# A minibinder against a tetratricopeptide repeat protein

The target is a tetratricopeptide repeat protein from Streptomycetaceae, possibly a single domain of it: MLQPLLDDHGDDLNVRRLAARAYFTSAQLGRARQALEQLVTDLPDDSYLRLMLGRTLQRLSLHEQAAPHLKVAAAMTPEFA

The starting binder has 69 residues: SDKSRKAAKKILKFLLKFLKEGAKDKRDEALQPLAKEILKSVKNFSAEVLFKLIEEVIDDYGAVIKKSQ

The predicted pose of the binder on its target:
Amino acid sequence: MLQPLLDDHGDDLNVRRLAARAYFTSAQLGRARQALEQLVTDLPDDSYLRLMLGRTLQRLSLHEQAAPHLKVAAAMTPEFA
Amino acid sequence: SDKSRKAAKKILKFLLKFLKEGAKDKRDEALQPLAKEILKSVKNFSAEVLFKLIEEVIDDYGAVIKKSQ
């Protein structure tokens, strides 16, 4: 469980990014979504975080919610399209 | 040294737990002793080295980690 880590290290972006990726990679998609929503709020211009949030929402079958994040990510970084 | 190093070790232990669970297939069974050796070898690694190692574990073994589900 990585949740205490996220609570204790809110100012360490490397910890936050890697914890979110660990949740995504291990298919703990609800926790990945929660971590990525906070990261996107704090870093709204990071296209990779938006891509990861969009992909997480797709794996949760929340396609209408995923689409805006994926469109923003692709606009920022066309390779993500 | 510090909070970041401890945090990185916890993330690594989390991923390696799922790597061992996903590595029950015969094609991947060598990954179980590998996970144990990684945990032994990182005792004194810096946070920066640990972050890089975590990324490599995700990139190289993400599919096996996903299978643990």
């Amino acid at each position: 469980m990585l949740q205490p880590l996220l609570d204790d290290h809110g100012d360490d972006l490397n910890v936050r990014r890697l914890a979110a990726r660990a949740y995504f990679t291990s298919a703990q998609l609800g926790r990945a979504r929660q971590a990525l929503e906070q990261l996107v709020t704090d870093l709204p211009d990071d296209s990779y975080l938006r891509l990861m949030l969009g992909r997480t929402l797709q794996r949760l079958s929340l396609h209408e919610q995923a689409a805006p994040h994926l469109k923003v990510a692709a606009a920022m970084t066309p390779e993500f399209a | 040294s510090d909070k970041s190093r401890k945090a990185a070790k916890k993330i690594l232990k989390f991923l390696l737990k799922f790597l061992k669970e996903g590595a029950k297939d015969k094609r991947d069974e060598a990954l179980q002793p590998l996970a144990k050796e990684i945990l032994k070898s990182v005792k004194n690694f810096s946070a920066e080295v640990l972050f890089k190692l975590i990324e490599e574990v995700i990139d190289d073994y993400g599919a096996v980690i996903k299978k643990s589900q």

The site is largely helical, running from target N14 past L18, R21 and A22 to S26. Initially, binder helix 1 lays I11, F14, L15 and F18 against the target, while helix 3 supplies F51, I54, I58 and D59. All structures and binding outcomes here are computed predictions, not assay results.

Each trial modifies the incumbent, the best design so far, and is compared with it. Residues belong to the binder unless marked as the target's.

## The surface around target S26 and R21

Problem 1. Is the F18Y, L34S, E55M variant predicted to out-bind the incumbent?

Solution. No, it falls short. F18 originally rests on target S26, E55 in helix 3 grazes target L18 and R21, and L34 in helix 2 makes no lasting target contact. The variant cannot be placed reliably. Serine might loosen the binder's own hydrophobic packing, but its effect is not isolated.

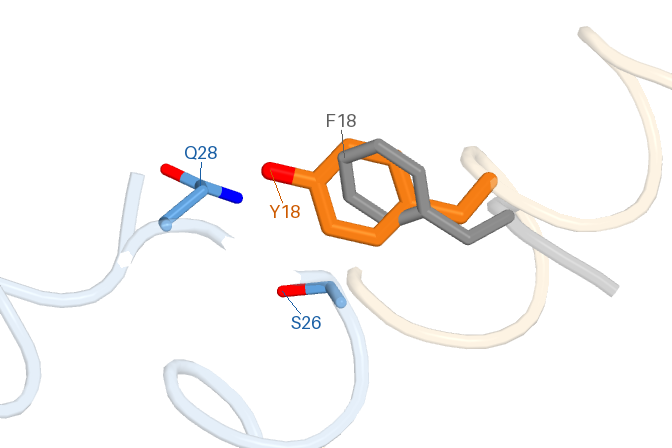
F18Y overlaid on the earlier pose near target S26 and Q28, with the old side chain gray, the new one orange and target residues blue. Dashes in these pictures mark polar contacts in a single prediction; some don't hold up in repeat predictions, and the text doesn't count them.

Problem 2. Would predicted binding be better or worse after just F18Y and E55M?

Solution. Worse, apparently. The binder again lacks a dependable pose, so L34S is not needed for a setback. Adding a hydroxyl beside target S26 while removing an acid near target R21 does not suit the starting design.

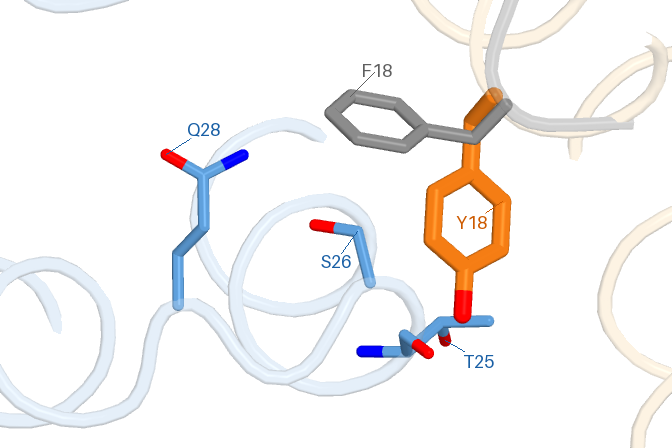
F18Y overlaid on the earlier pose, beside target T25, S26 and Q28.

Problem 3. What is the expected binding outcome of K3R, K10M, F14D and D59E?

Solution. Probably diminished binding. In the incumbent, K3 meets target H9, K10 brushes target L2 and L5, and D59 forms a salt bridge with target R21. F14 lies among target L2, A22, Y23, S26 and Q28. The variant's placement is uncertain, perhaps because aspartate brings a charge into that partly nonpolar patch.

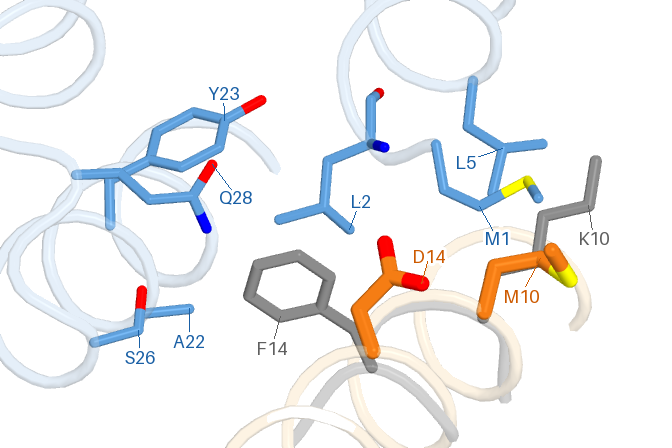
F14D and K10M with target L2, L5, A22 and Y23.

Problem 4. Do F18Y, E55M, I58L and G62D weaken predicted binding?

Solution. No, they strengthen it greatly, and this variant becomes the incumbent. Y18 stays on target S26, while M55 packs against target L18, R21 and Y48. L58 keeps isoleucine's contact with target R21, adds a backbone hydrogen bond to it and reaches target T25.

Further along helix 3, where glycine had no steady partner, D62 forms a salt bridge with target R21, hydrogen-bonds to target T25 and touches target F24. D59 also gains a hydrogen bond to target Y48. Comparison with trial 2 credits I58L and G62D jointly, plausibly because they give the arginine better packing and a second acid.

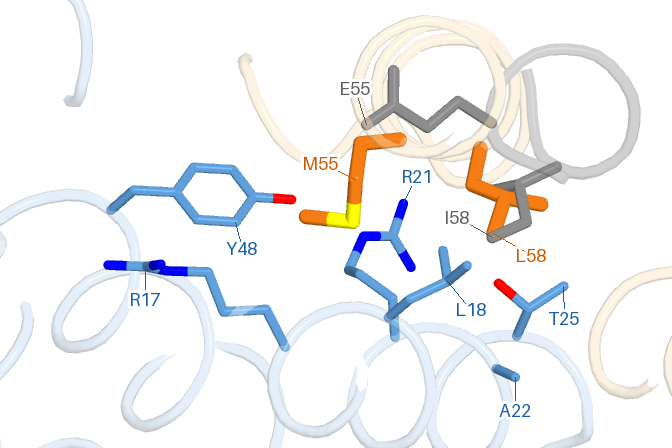
I58L and E55M with target L18, R21, T25 and Y48.

## Helix 3 and its neighbors at target L18 and R21

Problem 5. Can the L19F, P33K, F51V variant be expected to out-bind the incumbent?

Solution. Yes, it can, and all three replacements carry forward. The smaller V51 retains contact with target N14 and L18 but leaves target V15. Positions 19 and 33 have no steady target contact before or after. The pose shifts: Y18 gains a hydrogen bond to the backbone of target T25, while K3 and A7 lose contacts. The gain could reflect this reseating or changes within the binder.

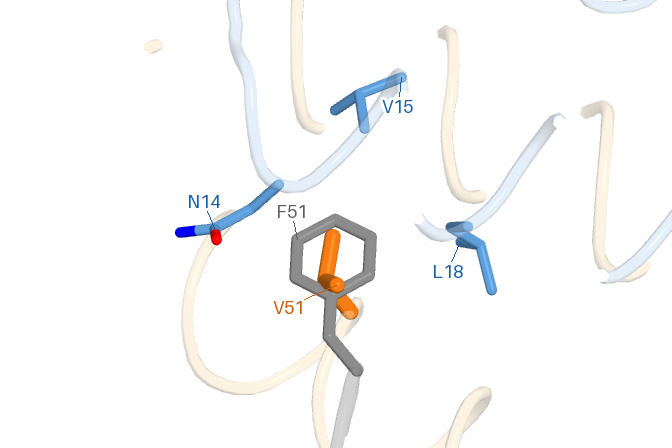
F51V with target N14, V15 and L18.

Problem 6. Would the modelled binder bind better or worse after I54V and D62E?

Solution. Much worse, apparently. I54 normally sits against target L18 and D62 pairs with target R21, but the variant has no trustworthy pose. Both replacements preserve chemical character while altering reach, so lost packing, a misplaced carboxylate or both could be responsible.

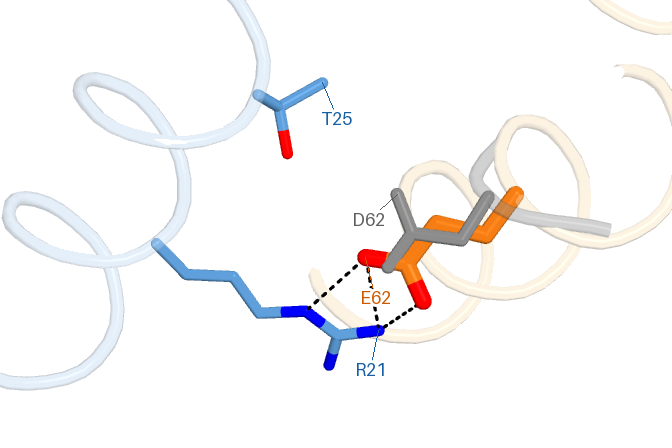
D62E with target R21 and T25.

Problem 7. What is the expected binding outcome of I54V and M55F?

Solution. Probably greatly diminished binding. Yet V54 still touches target L18, and F55, like methionine, meets target R17, L18 and R21. Packing is lost between V51 and target L18 and between S4 and target D12, which hardly explains so large a drop. I54V is a suspect shared with trial 6, though neither trial isolates it.

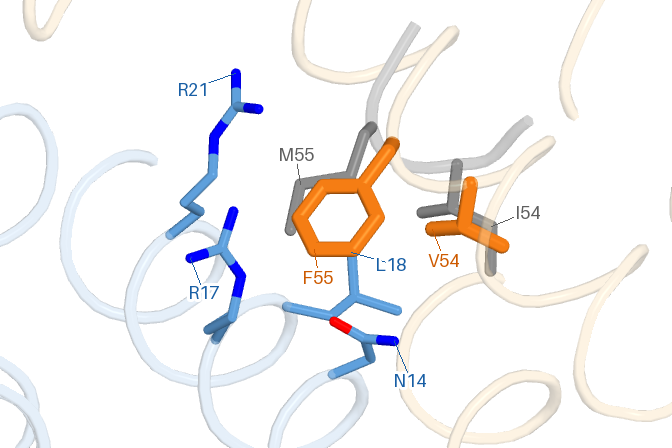
M55F and I54V with target N14, R17, L18 and R21.

Problem 8. Do S4N, I11D and D62S weaken predicted binding?

Solution. Yes, severely. Beforehand, S4 hydrogen-bonds to target D12, I11 covers target L18 and A19, and D62 pairs with target R21. No reliable pose remains. Aspartate at 11 would be costly to bury against nonpolar side chains, and serine at 62 cannot form a salt bridge, so both may contribute.

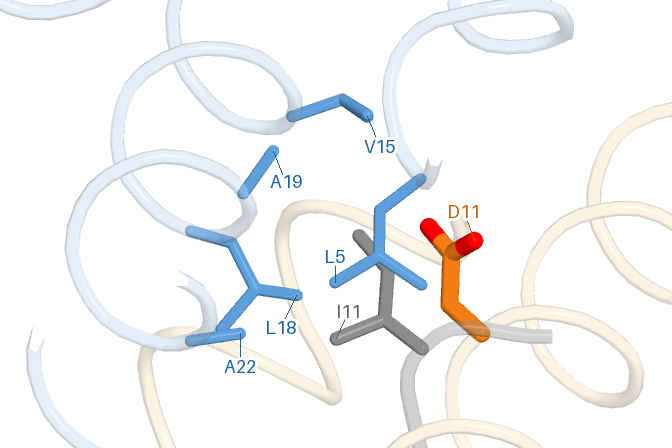
I11D overlaid on the earlier pose, with target V15, L18 and A19.

Problem 9. Is the L58H, D59E, D62W variant predicted to out-bind the incumbent?

Solution. No, it falls far short. All three original residues engage target R21, L58 by packing and the aspartates by salt bridges. The variant makes the packing residue more polar, lengthens one acid and trades the other for a bulky ring. That probably disrupts the arginine's surroundings, although the pose is too uncertain to show how.

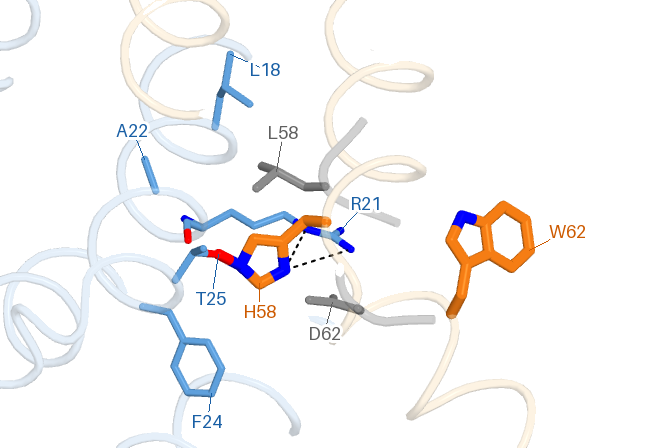
L58H and D62W with target R21, F24 and T25.

## Helix 1 and the target's amino-terminal region

Problem 10. Would predicted binding be better or worse after A7L and V51A?

Solution. Worse, apparently. L7 keeps alanine's contact with target H9 and adds target L5 and V15. A51 still meets target N14 and L18 and also touches target V15. However, S4 loses its hydrogen bond to target D12. Leucine may nudge helix 1, or alanine may fill its space poorly; touching more residues need not mean a better fit.

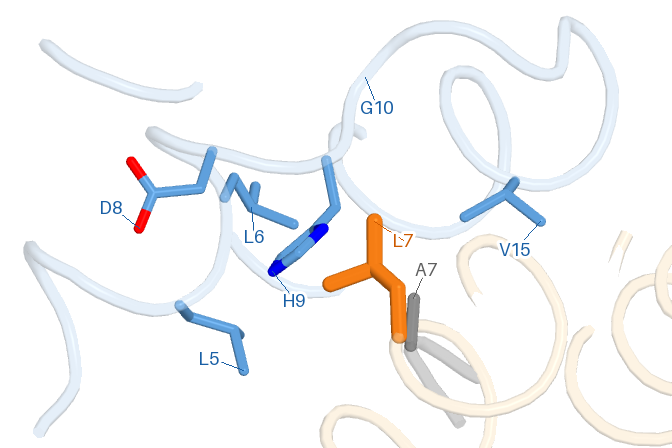
A7L with target L5, H9 and V15.

Problem 11. What is the expected binding outcome of A8R, F14Y, L58I and D62S?

Solution. Probably sharply diminished binding. In the incumbent, A8 skims target L18 and F14 lies against target L2, L5 and S26. The variant, which cannot be positioned with confidence, puts larger, more polar groups at both places. It also reverses I58L and removes the D62 charge beside target R21, plausibly undoing the gain of trial 4.

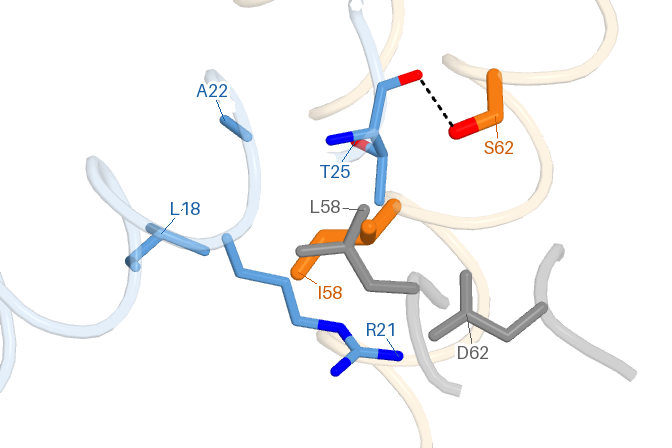
L58I and D62S with target L18, R21, A22 and T25.

Problem 12. Do L15I, L58F and D62E weaken modelled binding?

Solution. Yes, by a wide margin. L15 ordinarily fits against target A22, L58 against target R21 and T25, and D62 pairs with that arginine. No convincing pose emerges even though hydrophobicity and charge are retained, suggesting that branching, bulk or length matters at one or more of these positions.

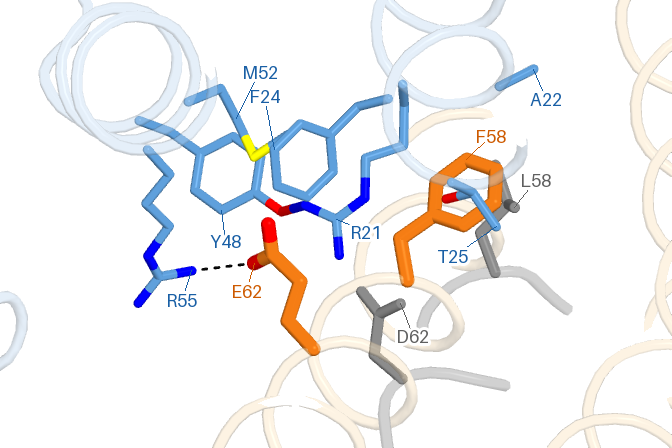
L58F and D62E with target R21, F24, T25 and Y48.

Problem 13. Can the S4A, F14G variant be expected to out-bind the incumbent?

Solution. Yes, it can, and it becomes the new incumbent. A4 gives up serine's hydrogen bond to target D12 and only brushes target V15. G14 abandons the ring's contacts with target L2, L5 and S26, and Y18 loses its hydrogen bond to the target backbone. These losses do not explain the improvement, but they show those contacts to be dispensable here. Any harm from F14D or F14Y may therefore come from the added polar group.

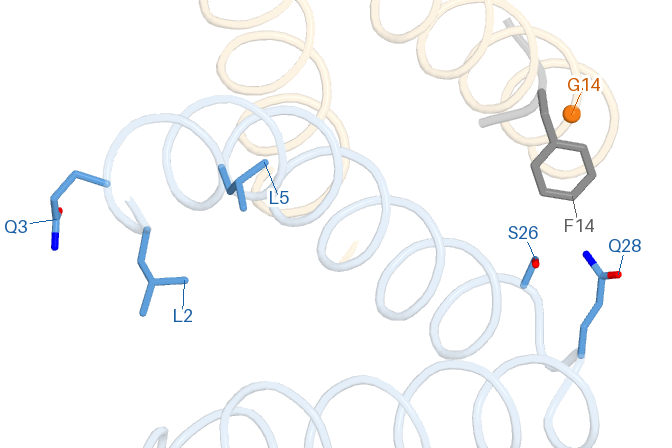
F14G with target L2, L5, S26 and Q28.

## The nonpolar face and helix 2

Problem 14. Would predicted binding be better or worse after Y18F, I54N, M55V and D59S?

Solution. Far worse, apparently. The incumbent sets Y18 on target S26, I54 on target L18, M55 on target R17 and L18, and D59 against target R21. The variant has no dependable placement. Poorer nonpolar cover for the leucine and a missing salt bridge are plausible causes, though the lost hydroxyl may also matter.

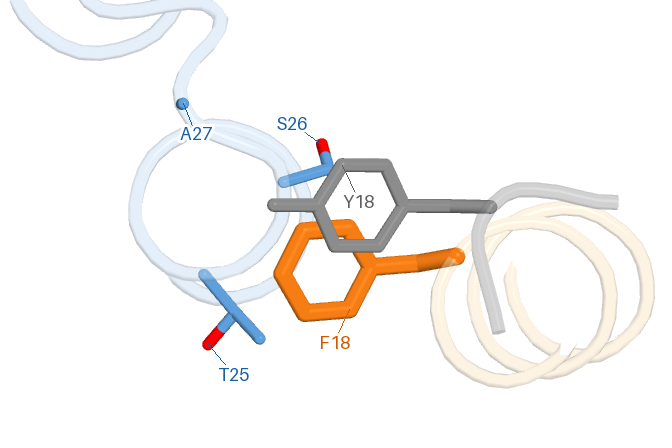
Y18F overlaid on the earlier pose, with target T25, S26 and A27.

Problem 15. What is the expected binding outcome of L31F and I38V?

Solution. Probably much diminished binding. Neither helix 2 position steadily touches the target, before or after. M55 gains contact with target R21, and K67 hydrogen-bonds to the backbone of target A81, which leaves the decline unexplained. Altered internal packing may disturb the support for helices 1 and 3.

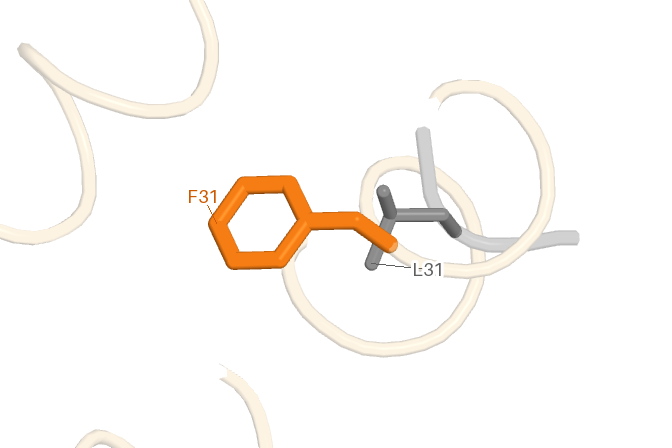
L31F, with no target residue near enough to draw.

Problem 16. Do L15I, Y18V, V51M and M55G weaken predicted binding?

Solution. Yes, greatly. They reshape both contacting helices, where L15 and Y18 meet target A22 and S26, and V51 and M55 flank target L18. The resulting pose is unreliable. Glycine removes methionine's packing surface and may destabilize helix 3, but the blame cannot be divided among the four.

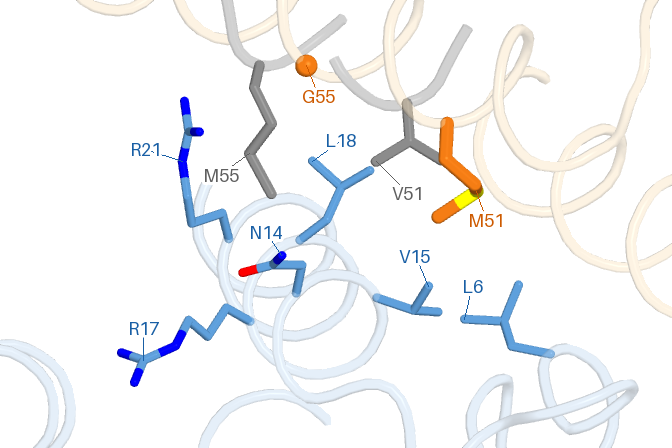
V51M and M55G with target N14, R17, L18 and R21.

## The whole interface

The best design comes from trial 13 and is predicted to bind far better than the start. It carries S4A, F14G, F18Y, L19F, P33K, F51V, E55M, I58L and G62D.

Its sequence is: SDKARKAAKKILKGLLKYFKEGAKDKRDEALQKLAKEILKSVKNFSAEVLVKLIMEVLDDYDAVIKKSQ

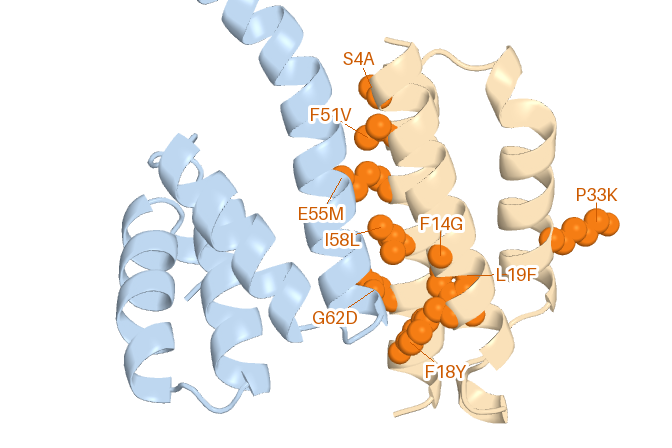
The final complex, with the target pale blue, the binder pale orange and side chains that differ from the start as orange spheres.

The predictions favor a binder that surrounds target R21, with aspartates at 59 and 62 for salt bridges and leucine at 58 for packing. L58 and Y61 also rest on target T25. Around target L18 they favor aliphatic or flexible nonpolar side chains: I11, V51, I54 and M55. Leucine at 15 on target A22 and an aromatic ring at 18 on target S26 complete the face, while positions 4 and 14 can be small.

They disfavor combinations that put charge or polarity into the nonpolar face, remove or lengthen the aspartates, reshape the central packing residues, or alter helix 2's hydrophobic residues. Because every trial combines replacements, these preferences are firmer for groups of positions than for any single one.